Student: The target is the bacterial molybdopterin synthase catalytic subunit: MTPFTLSQAPLTPETHRTVLQDASAGAYACFEGWVRDHNEGRAVIRLEYEAFEALANLEGARIVQEAITRYGVRAACVHRVGSLEIGDLAVWVGVSAPHRGPAFDACRYIIDEVKHRVPIWKKEHYLDGDSGWVNCEHCAAHARHAHSPG

The starting antibody Fv is: VH: EVQLVESGGGVVQPGRSLRLSCAASGFTLKDDTMHWVRQAPGKGPEWVAVIGLHPDAKHSADSVKGRFTISRDNSFNTLYLQMNSLGPEDTAVYYCARDKLPPPPGEDEESEDFWGQGTLVTVSS VL: QSVLTQPPSVSGAPGQRVTISCTGSSSNIGWGLFVHWYQQLPGRAPKLLIFDGNLRPSGVPDRFSGSKSGTSASLAITGLQTEDEAYYYCQSLGENFVGLVFGGGTKVTVL

Folding the sequences together gives this model.
């Protein structure tokens, strides 16, 4: 089971979830990040996601492994890269656990840490024809090893 | 200044029980995943058990499953290993260890020991 | 419980290079991300020497280096010194990321 995956293909949560099925699990929790039609007052028409793949895979796998041992769960995360349309699924986090508490805690932990630690950038294309890269808040610690594509 | 100090080892007869303690300082035990690891004389280390942040986030090696229980008391910042039905194969130095990595090279943060000093358990008839 | 395979001993003269192999499987090292190396002096606890395959904690000399490929990892010591005489252990995560898996250890002897 690969704990963290970058995918050029559209995400398929129902397929991704199958690796989390476990007869001893009483709960499944997930997070799905969707591409919105709006960001900070501007109409967004599409997104591009790029990653520094080697570091993203390392940090992402570390985060999922941390969650598994901290909360006693099974978990996985898949993040889309490449070009996305409004309403597309950008990220899926799945967690199965004996009880709902650990499932929610691990799911929250994974998505929060991925957004803070994993070097994935999005380029928003606005209705007015402009575009811009939006960096994660804590990617500064990794910026010296990676930079925005462009 | 992270420190881990194991205690409670000693010589016991087969079939007896023993409880090991690991006193932690320099960090809050409840916020970290913790391990017990043992090392028999002349052998490599062997993982024994792990405890995460939730009460149910516990796992132990097959070699000790059902006999050893990892736990912690957050009020005293102390990790425990309850060892029941001890046999000669359990003779080892027992270490507690923090599941944490140092920062990448070039960071100014000090790297602390991940392991305590160990406590010797000898099971002898 | 699975064990990572290391040679029982290696030796070298001062100033030489020695390497220590660590062979695992697809379910531990082959997964690829979490290979650590420890140095253990007699009567002491193991001390982290290399983490994540090739990174050095602060205070570890750059004559220690690590690499990994496939289901194997390697520790190299260049400019071998008498204080490098110790036991060296590799470590990876266990199957399904539960638990830890260690090698049996390699004694480095400085001739």
């Amino acid at each position: 089971m690969t704990p963290f995956t970058l995918s050029q293909a559209p995400l398929t949560p129902e397929t991704h979830r199958t690796v989390l099925q476990d007869a001893s699990a009483g709960a499944y929790a997930c997070f799905e990040g969707w591409v919105r039609d709006h960001n900070e007052g501007r109409a967004v028409i599409r997104l591009e996601y790029e990653a520094f793949e080697a570091l993203a895979n390392l940090e992402g796998a570390r985060i999922v492994q941390e969650a598994i041992t901290r909360y006693g769960v099974r978990a996985a995360c898949v993040h889309r890269v490449g070009s996305l349309e409004i309403g597309d699924l950008a990220v899926w986090v799945g967690v199965s656990a004996p009880h709902r508490g650990p499932a929610f805690d691990a799911c929250r932990y994974i998505i929060d840490e991925v957004k803070h630690r994993v070097p994935i950038w999005k380029k928003e294309h606005y209705l007015d024809g402009d575009s811009g890269w939006v960096n994660c808040e804590h990617c500064a610690a990794h910026a010296r090893h990676a930079h925005s594509p462009g | 200044e992270v420190q881990l100090v194991e205690s409670g080892g000693g010589v016991v007869q087969p079939g007896r029980s023993l409880r090991l303690s690991c006193a932690a300082s320099g960090f809050t035990l409840k916020d970290d995943t913790m391990h017990w690891v043992r090392q028999a004389p002349g052998k490599g280390p062997e993982w024994v058990a792990v405890i995460g942040l939730h009460p149910d986030a516990k796992h132990s090696a097959d070699s000790v499953k059902g006999r050893f229980t990892i736990s912690r008391d957050n009020s005293f910042n102390t990790l425990y290993l309850q060892m029941n039905s001890l046999g000669p194969e359990d003779t080892a130095v027992y270490y507690c260890a923090r599941d944490k990595l140092p920062p990448p090279p070039g960071e100014d943060e000090e790297s602390e020991d991940f392991w305590g000093q160990g406590t010797l358990v000898t099971v002898s008839s | 419980q699975s064990v990572l395979t290391q040679p029982p001993s290696v030796s070298g003269a001062p100033g030489q290079r020695v390497t220590i192999s660590c062979t695992g499987s697809s379910s531990n090292i082959g997964w690829g991300l979490f290979v650590h190396w420890y140095q253990q002096l007699p009567g002491r606890a193991p001390k982290l020497l290399i983490f994540d395959g090739n990174l050095r904690p602060s205070g570890v000399p750059d004559r220690f280096s690590g690499s990994k490929s496939g289901t194997s990892a390697s520790l190299a010591i260049t400019g071998l010194q008498t204080e490098d005489e110790a036991y060296y252990y590799c470590q990876s995560l266990g199957e399904n990321f539960v638990g830890l898996v260690f090698g049996g250890g390699t004694k480095v002897t400085v001739l």

All structures and binding outcomes here are predicted by computation, and none is measured.

Numbering each chain sequentially, with H: for heavy, L: for light and no prefix for the target, what do H:D99->Y, L:F34->N and L:D52->G do?

Tutor: The variant underperforms the start badly in silico, with no reliable pose. In the start, which remains our reference, L:F34 rests on A61 and R62, L:D52 forms a salt bridge with R62, and H:D99 grazes Q65 and T69. Removing both a ring and a charge around R62 is a plausible cause.

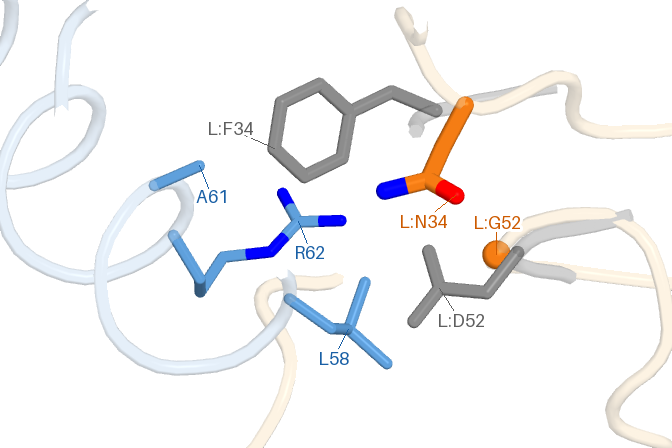
L:F34->N and L:D52->G are laid onto the earlier pose near L58, A61 and R62, with old side chains gray, new ones orange and target residues blue. Here and below, any dashes link polar atoms that lie close in one sampled model; only those that persist from model to model count as bonds in the text.

Student: What about H:D31->E, H:G52->D and L:L93->M?

Tutor: By the model, this is far less likely to bind than the reference, and its placement is uncertain. Beforehand, H:D31 and H:G52 skim R70, while L:L93 lies against Q65. Aspartate may crowd the glycine's space, but the three effects cannot be separated.

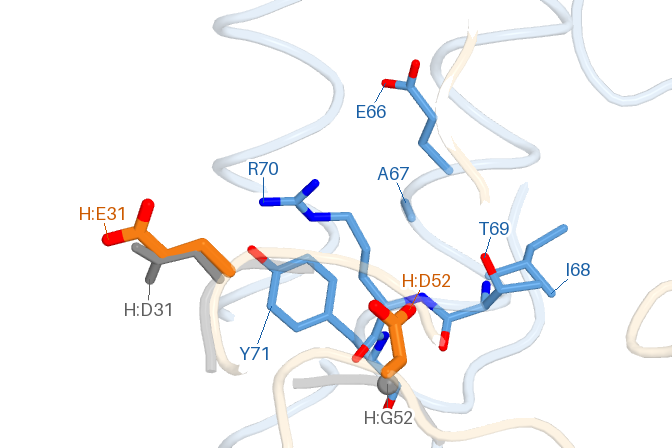
H:G52->D and H:D31->E are overlaid on the earlier pose beside target residues E66 to Y71.

Student: And H:G52->A?

Tutor: It outperforms the start in silico and becomes the reference. This CDR-H2 glycine only brushes T69 and R70, whereas alanine packs against Y71, suggesting that a methyl fills a small gap. The pose also shifts: H:T33 hydrogen-bonds to the T69 backbone, H:D56 meets H99 and L:W31 reaches V19. Some contacts go, including H:A57 with Y71 and L:L33 with L58.

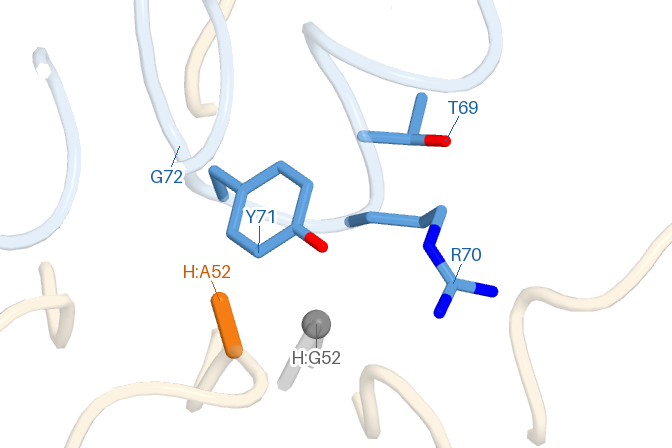
H:G52->A is shown with T69, R70, Y71 and G72.

Student: How does L:W31->Y fare?

Tutor: It is far inferior to the reference by the score. The CDR-L1 tryptophan covers M1, T2, P3 and V19, but the tyrosine variant has no dependable pose, so its contacts cannot tell us why.

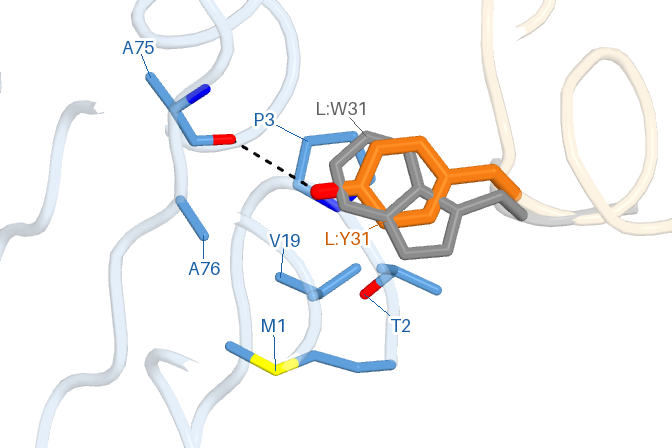
L:W31->Y appears beside M1, T2, P3 and V19.

Student: What happens with H:H54->N and L:L33->H?

Tutor: Binding becomes much less likely, by the model, and no convincing pose emerges. In the reference, H:H54 sits against G101 and P102 and hydrogen-bonds to D105, while L:L33 contacts Q65. Losing the histidine's ring or the leucine's nonpolar surface could be responsible.

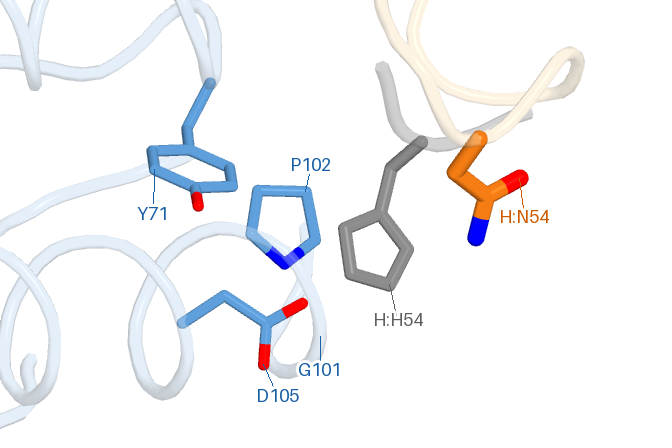
H:H54->N is placed on the earlier pose near Y71, G101, P102 and D105.

Student: And L:L33->I, L:F34->Y and L:L55->I together?

Tutor: They underperform heavily in silico, leaving the pose unresolved. L:F34 normally nestles among L58, A61, R62 and Q65, where an added hydroxyl might fit poorly. The isoleucines also change the branching beside Q65 and R62, so the blame is uncertain.

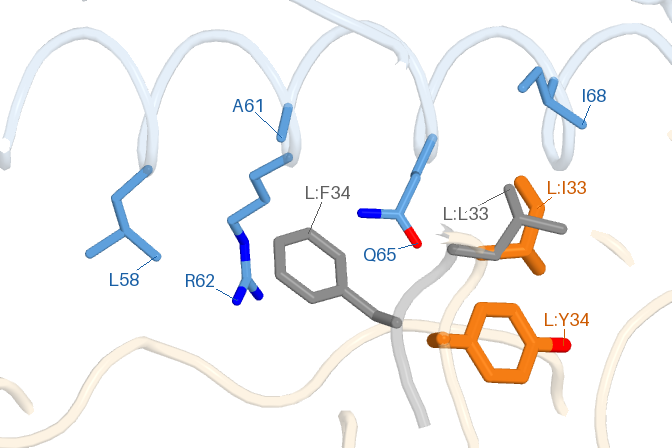
L:F34->Y and L:L33->I are drawn with L58, A61, R62, Q65 and I68.

Student: What of H:T33->P, H:D108->E and L:W31->F?

Tutor: The variant is about level by the score, so the reference stays. Phenylalanine keeps the tryptophan's partners, suggesting that a smaller ring can serve. Proline still touches T69 but lacks threonine's hydrogen bond, and H:108 has no lasting contact either way. L:F34 loses L58 and A61, and the L:D52 salt bridge disappears, without an evident net cost.

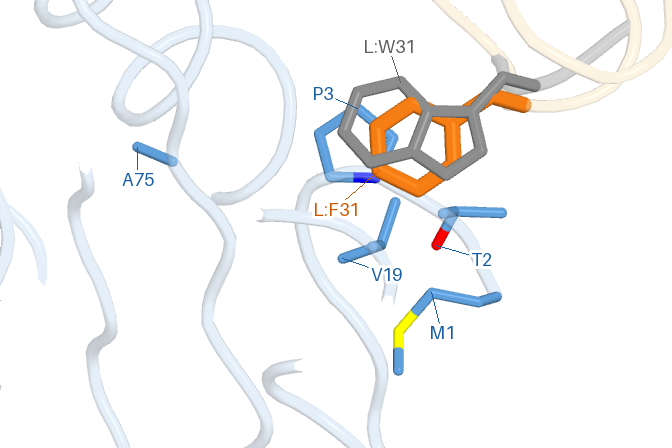
L:W31->F is shown against M1, T2, P3 and V19.

Student: How about L:D52->I with L:L93->I?

Tutor: That pair is far inferior by the score, with no trustworthy pose. Isoleucine cannot replace the charge pairing of L:D52 with R62, and at L:93 its shape may disturb the leucine's fit against Q65 and T69.

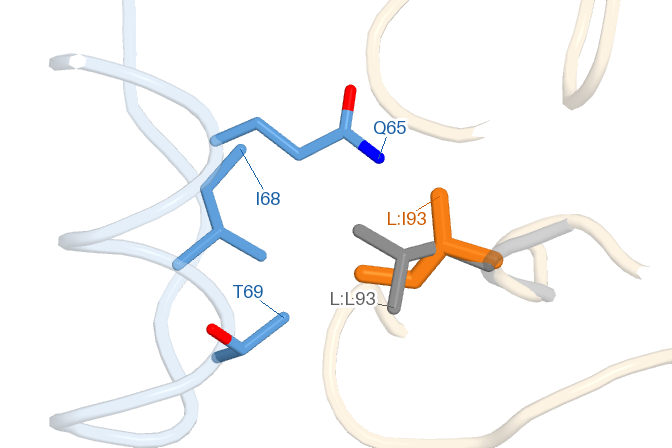
L:L93->I is superimposed on the earlier pose by Q65, I68 and T69.

Student: What do L:W31->Y and L:L33->F give?

Tutor: This variant greatly outperforms the reference in silico and replaces it. L:Y31 retains M1, T2, P3 and V19, while L:F33 keeps Q65 and adds P3. Elsewhere, L:F97 gains V19 and L:V98 gains V73, though L:L93 leaves T69. Since the tyrosine alone does poorly, L:F33 makes the difference here, perhaps by bridging the target's N-terminus and helix. Its effect alongside tryptophan is untested.

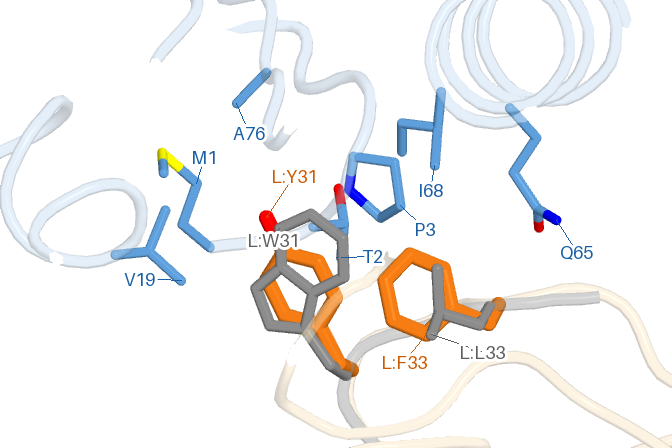
L:W31->Y and L:L33->F appear with M1, T2, P3, V19 and Q65.

Student: And L:F34->H?

Tutor: By the model, it is much less likely to bind. Histidine keeps R62 and Q65, including the backbone hydrogen bond to Q65, but loses L58 and A61. That nonpolar patch on the helix seems to favor the more hydrophobic ring.

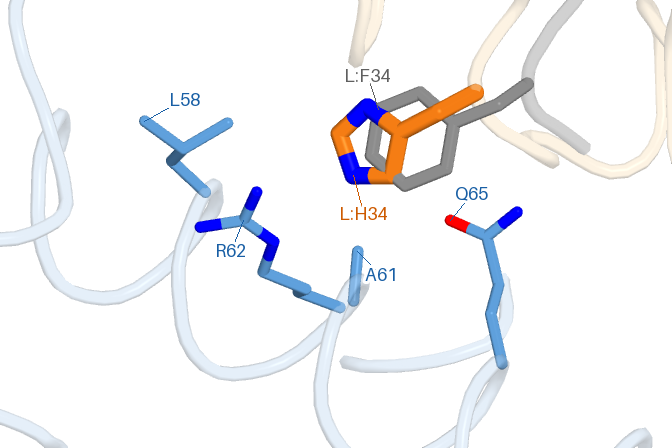
L:F34->H is drawn beside L58, A61, R62 and Q65.

Student: What does L:N96->Q do?

Tutor: It underperforms the reference in silico. Either amide in this CDR-L3 position only grazes R74, but neighboring L:F97 loses V19, so the longer side chain may act indirectly through the loop.

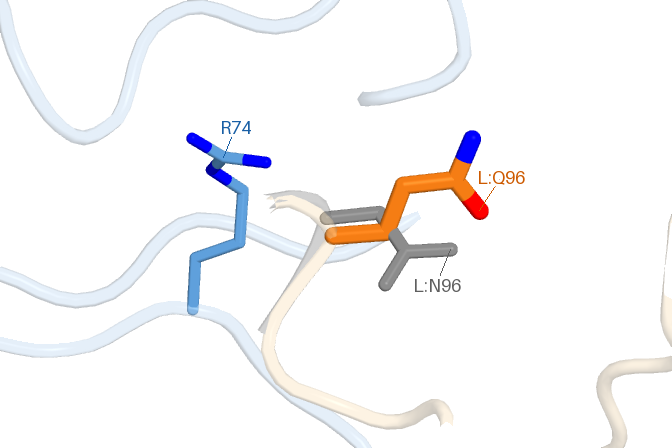
L:N96->Q is shown near R74.

Student: How do H:D99->E, L:Y31->H and L:F97->P fare?

Tutor: They are far inferior by the score, and the binder finds no clear placement. All three alter packing residues: H:D99 on T69, L:Y31 on the N-terminus and V19, and L:F97 on V19, I68 and R74. Proline removes an aromatic ring and constrains the backbone, making it one suspect among the three.

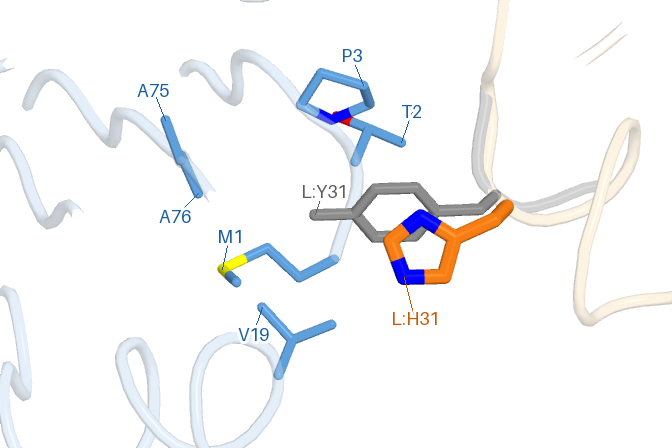
L:Y31->H is laid onto the earlier pose near M1, T2, P3 and V19.

Student: What about H:E110->Y, L:G53->D and L:F97->W?

Tutor: The variant is superior by the score and becomes the reference. L:W97 keeps V19, I68 and R74 and extends to L20 and A75, while the L:G32 backbone gains a hydrogen bond to Q65. The other two positions make no stable contact before or after. The larger ring is therefore a plausible explanation, although no variant isolates it.

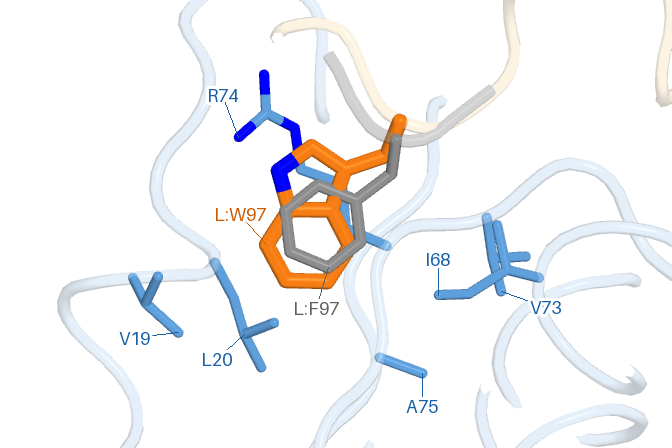
L:F97->W appears among V19, L20, I68, V73, R74 and A75.

Student: And H:Y110->R with L:E95->D?

Tutor: They perform about equally with the reference in silico and are not kept. H:110 still has no persistent partner. The backbone hydrogen bond between L:E95 and R74 fades to a light touch, while H:L101 picks up T69, possibly compensating.

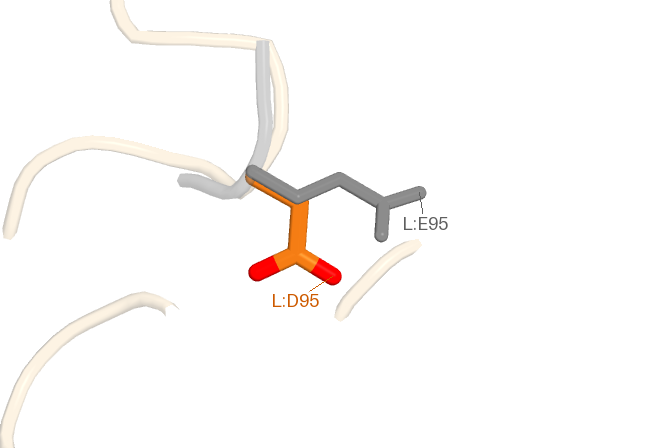
L:E95->D is shown with no target residue close enough to draw.

Student: What comes of L:Y31->F and L:V98->Y?

Tutor: Binding is about as likely, by the model, so the reference holds. L:F31 touches the same residues, suggesting that the hydroxyl is dispensable. L:Y98 keeps G72 and V73 and adds a hydrogen bond to D22, yet the pair brings no net gain.

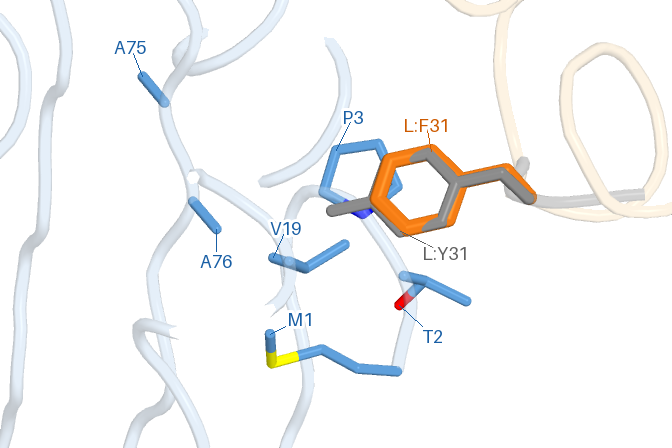
L:Y31->F is drawn with M1, T2, P3 and V19.

Student: How about L:D52->P and L:V98->I?

Tutor: This variant is inferior to the reference by the score. Proline gives up the R62 salt bridge, isoleucine keeps G72 but loses V73, and H:H59 no longer hydrogen-bonds to the G72 backbone. Any of these losses could contribute.

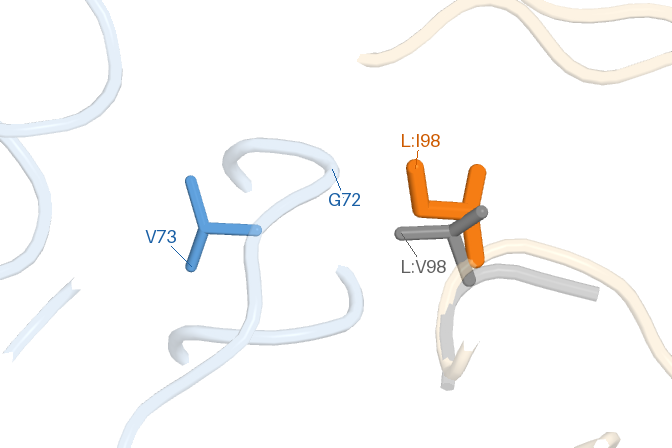
L:V98->I is shown beside G72 and V73.

Student: Which design is best overall?

Tutor: The one carrying H:G52->A, H:E110->Y, L:W31->Y, L:L33->F, L:G53->D and L:F97->W. It far outperforms the start in silico and has a confidently predicted interface. Its sequence is: VH: EVQLVESGGGVVQPGRSLRLSCAASGFTLKDDTMHWVRQAPGKGPEWVAVIALHPDAKHSADSVKGRFTISRDNSFNTLYLQMNSLGPEDTAVYYCARDKLPPPPGEDEYSEDFWGQGTLVTVSS VL: QSVLTQPPSVSGAPGQRVTISCTGSSSNIGYGFFVHWYQQLPGRAPKLLIFDDNLRPSGVPDRFSGSKSGTSASLAITGLQTEDEAYYYCQSLGENWVGLVFGGGTKVTVL

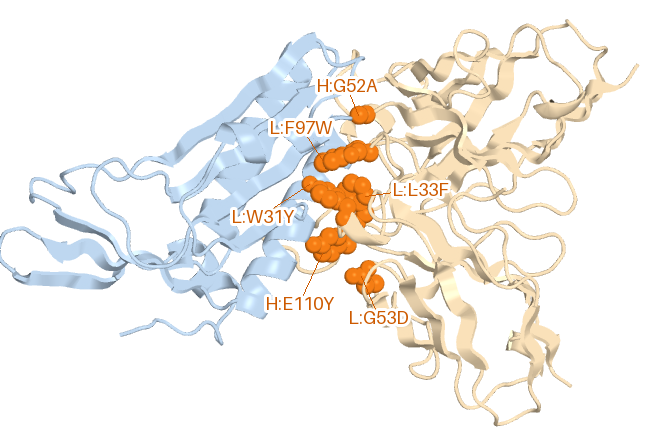
The final complex shows the target in pale blue, the binder in pale orange and side chains differing from the start as orange spheres.

Student: What does this target want from a binder?

Tutor: The predictions favor aromatic light-chain packing: tyrosine or phenylalanine at L:31 over the N-terminus, supported by L:F33 between P3 and Q65; L:F34 against L58 and A61; and L:W97 reaching V19, L20 and I68. Around these, they favor an acidic L:D52 facing R62, with L:V98 beside G72 and V73. On the heavy chain, small H:A52 suits Y71, H:H54 covers G101 and P102, and H:T33, H:L53 and H:H59 hydrogen-bond to the target backbone.

They disfavor histidine at L:34, glutamine at L:96, and tyrosine at L:31 while L:33 is still leucine. Every variant replacing L:D52 or L:L93 also underperforms, though always with other substitutions present, so keeping both is the cautious choice.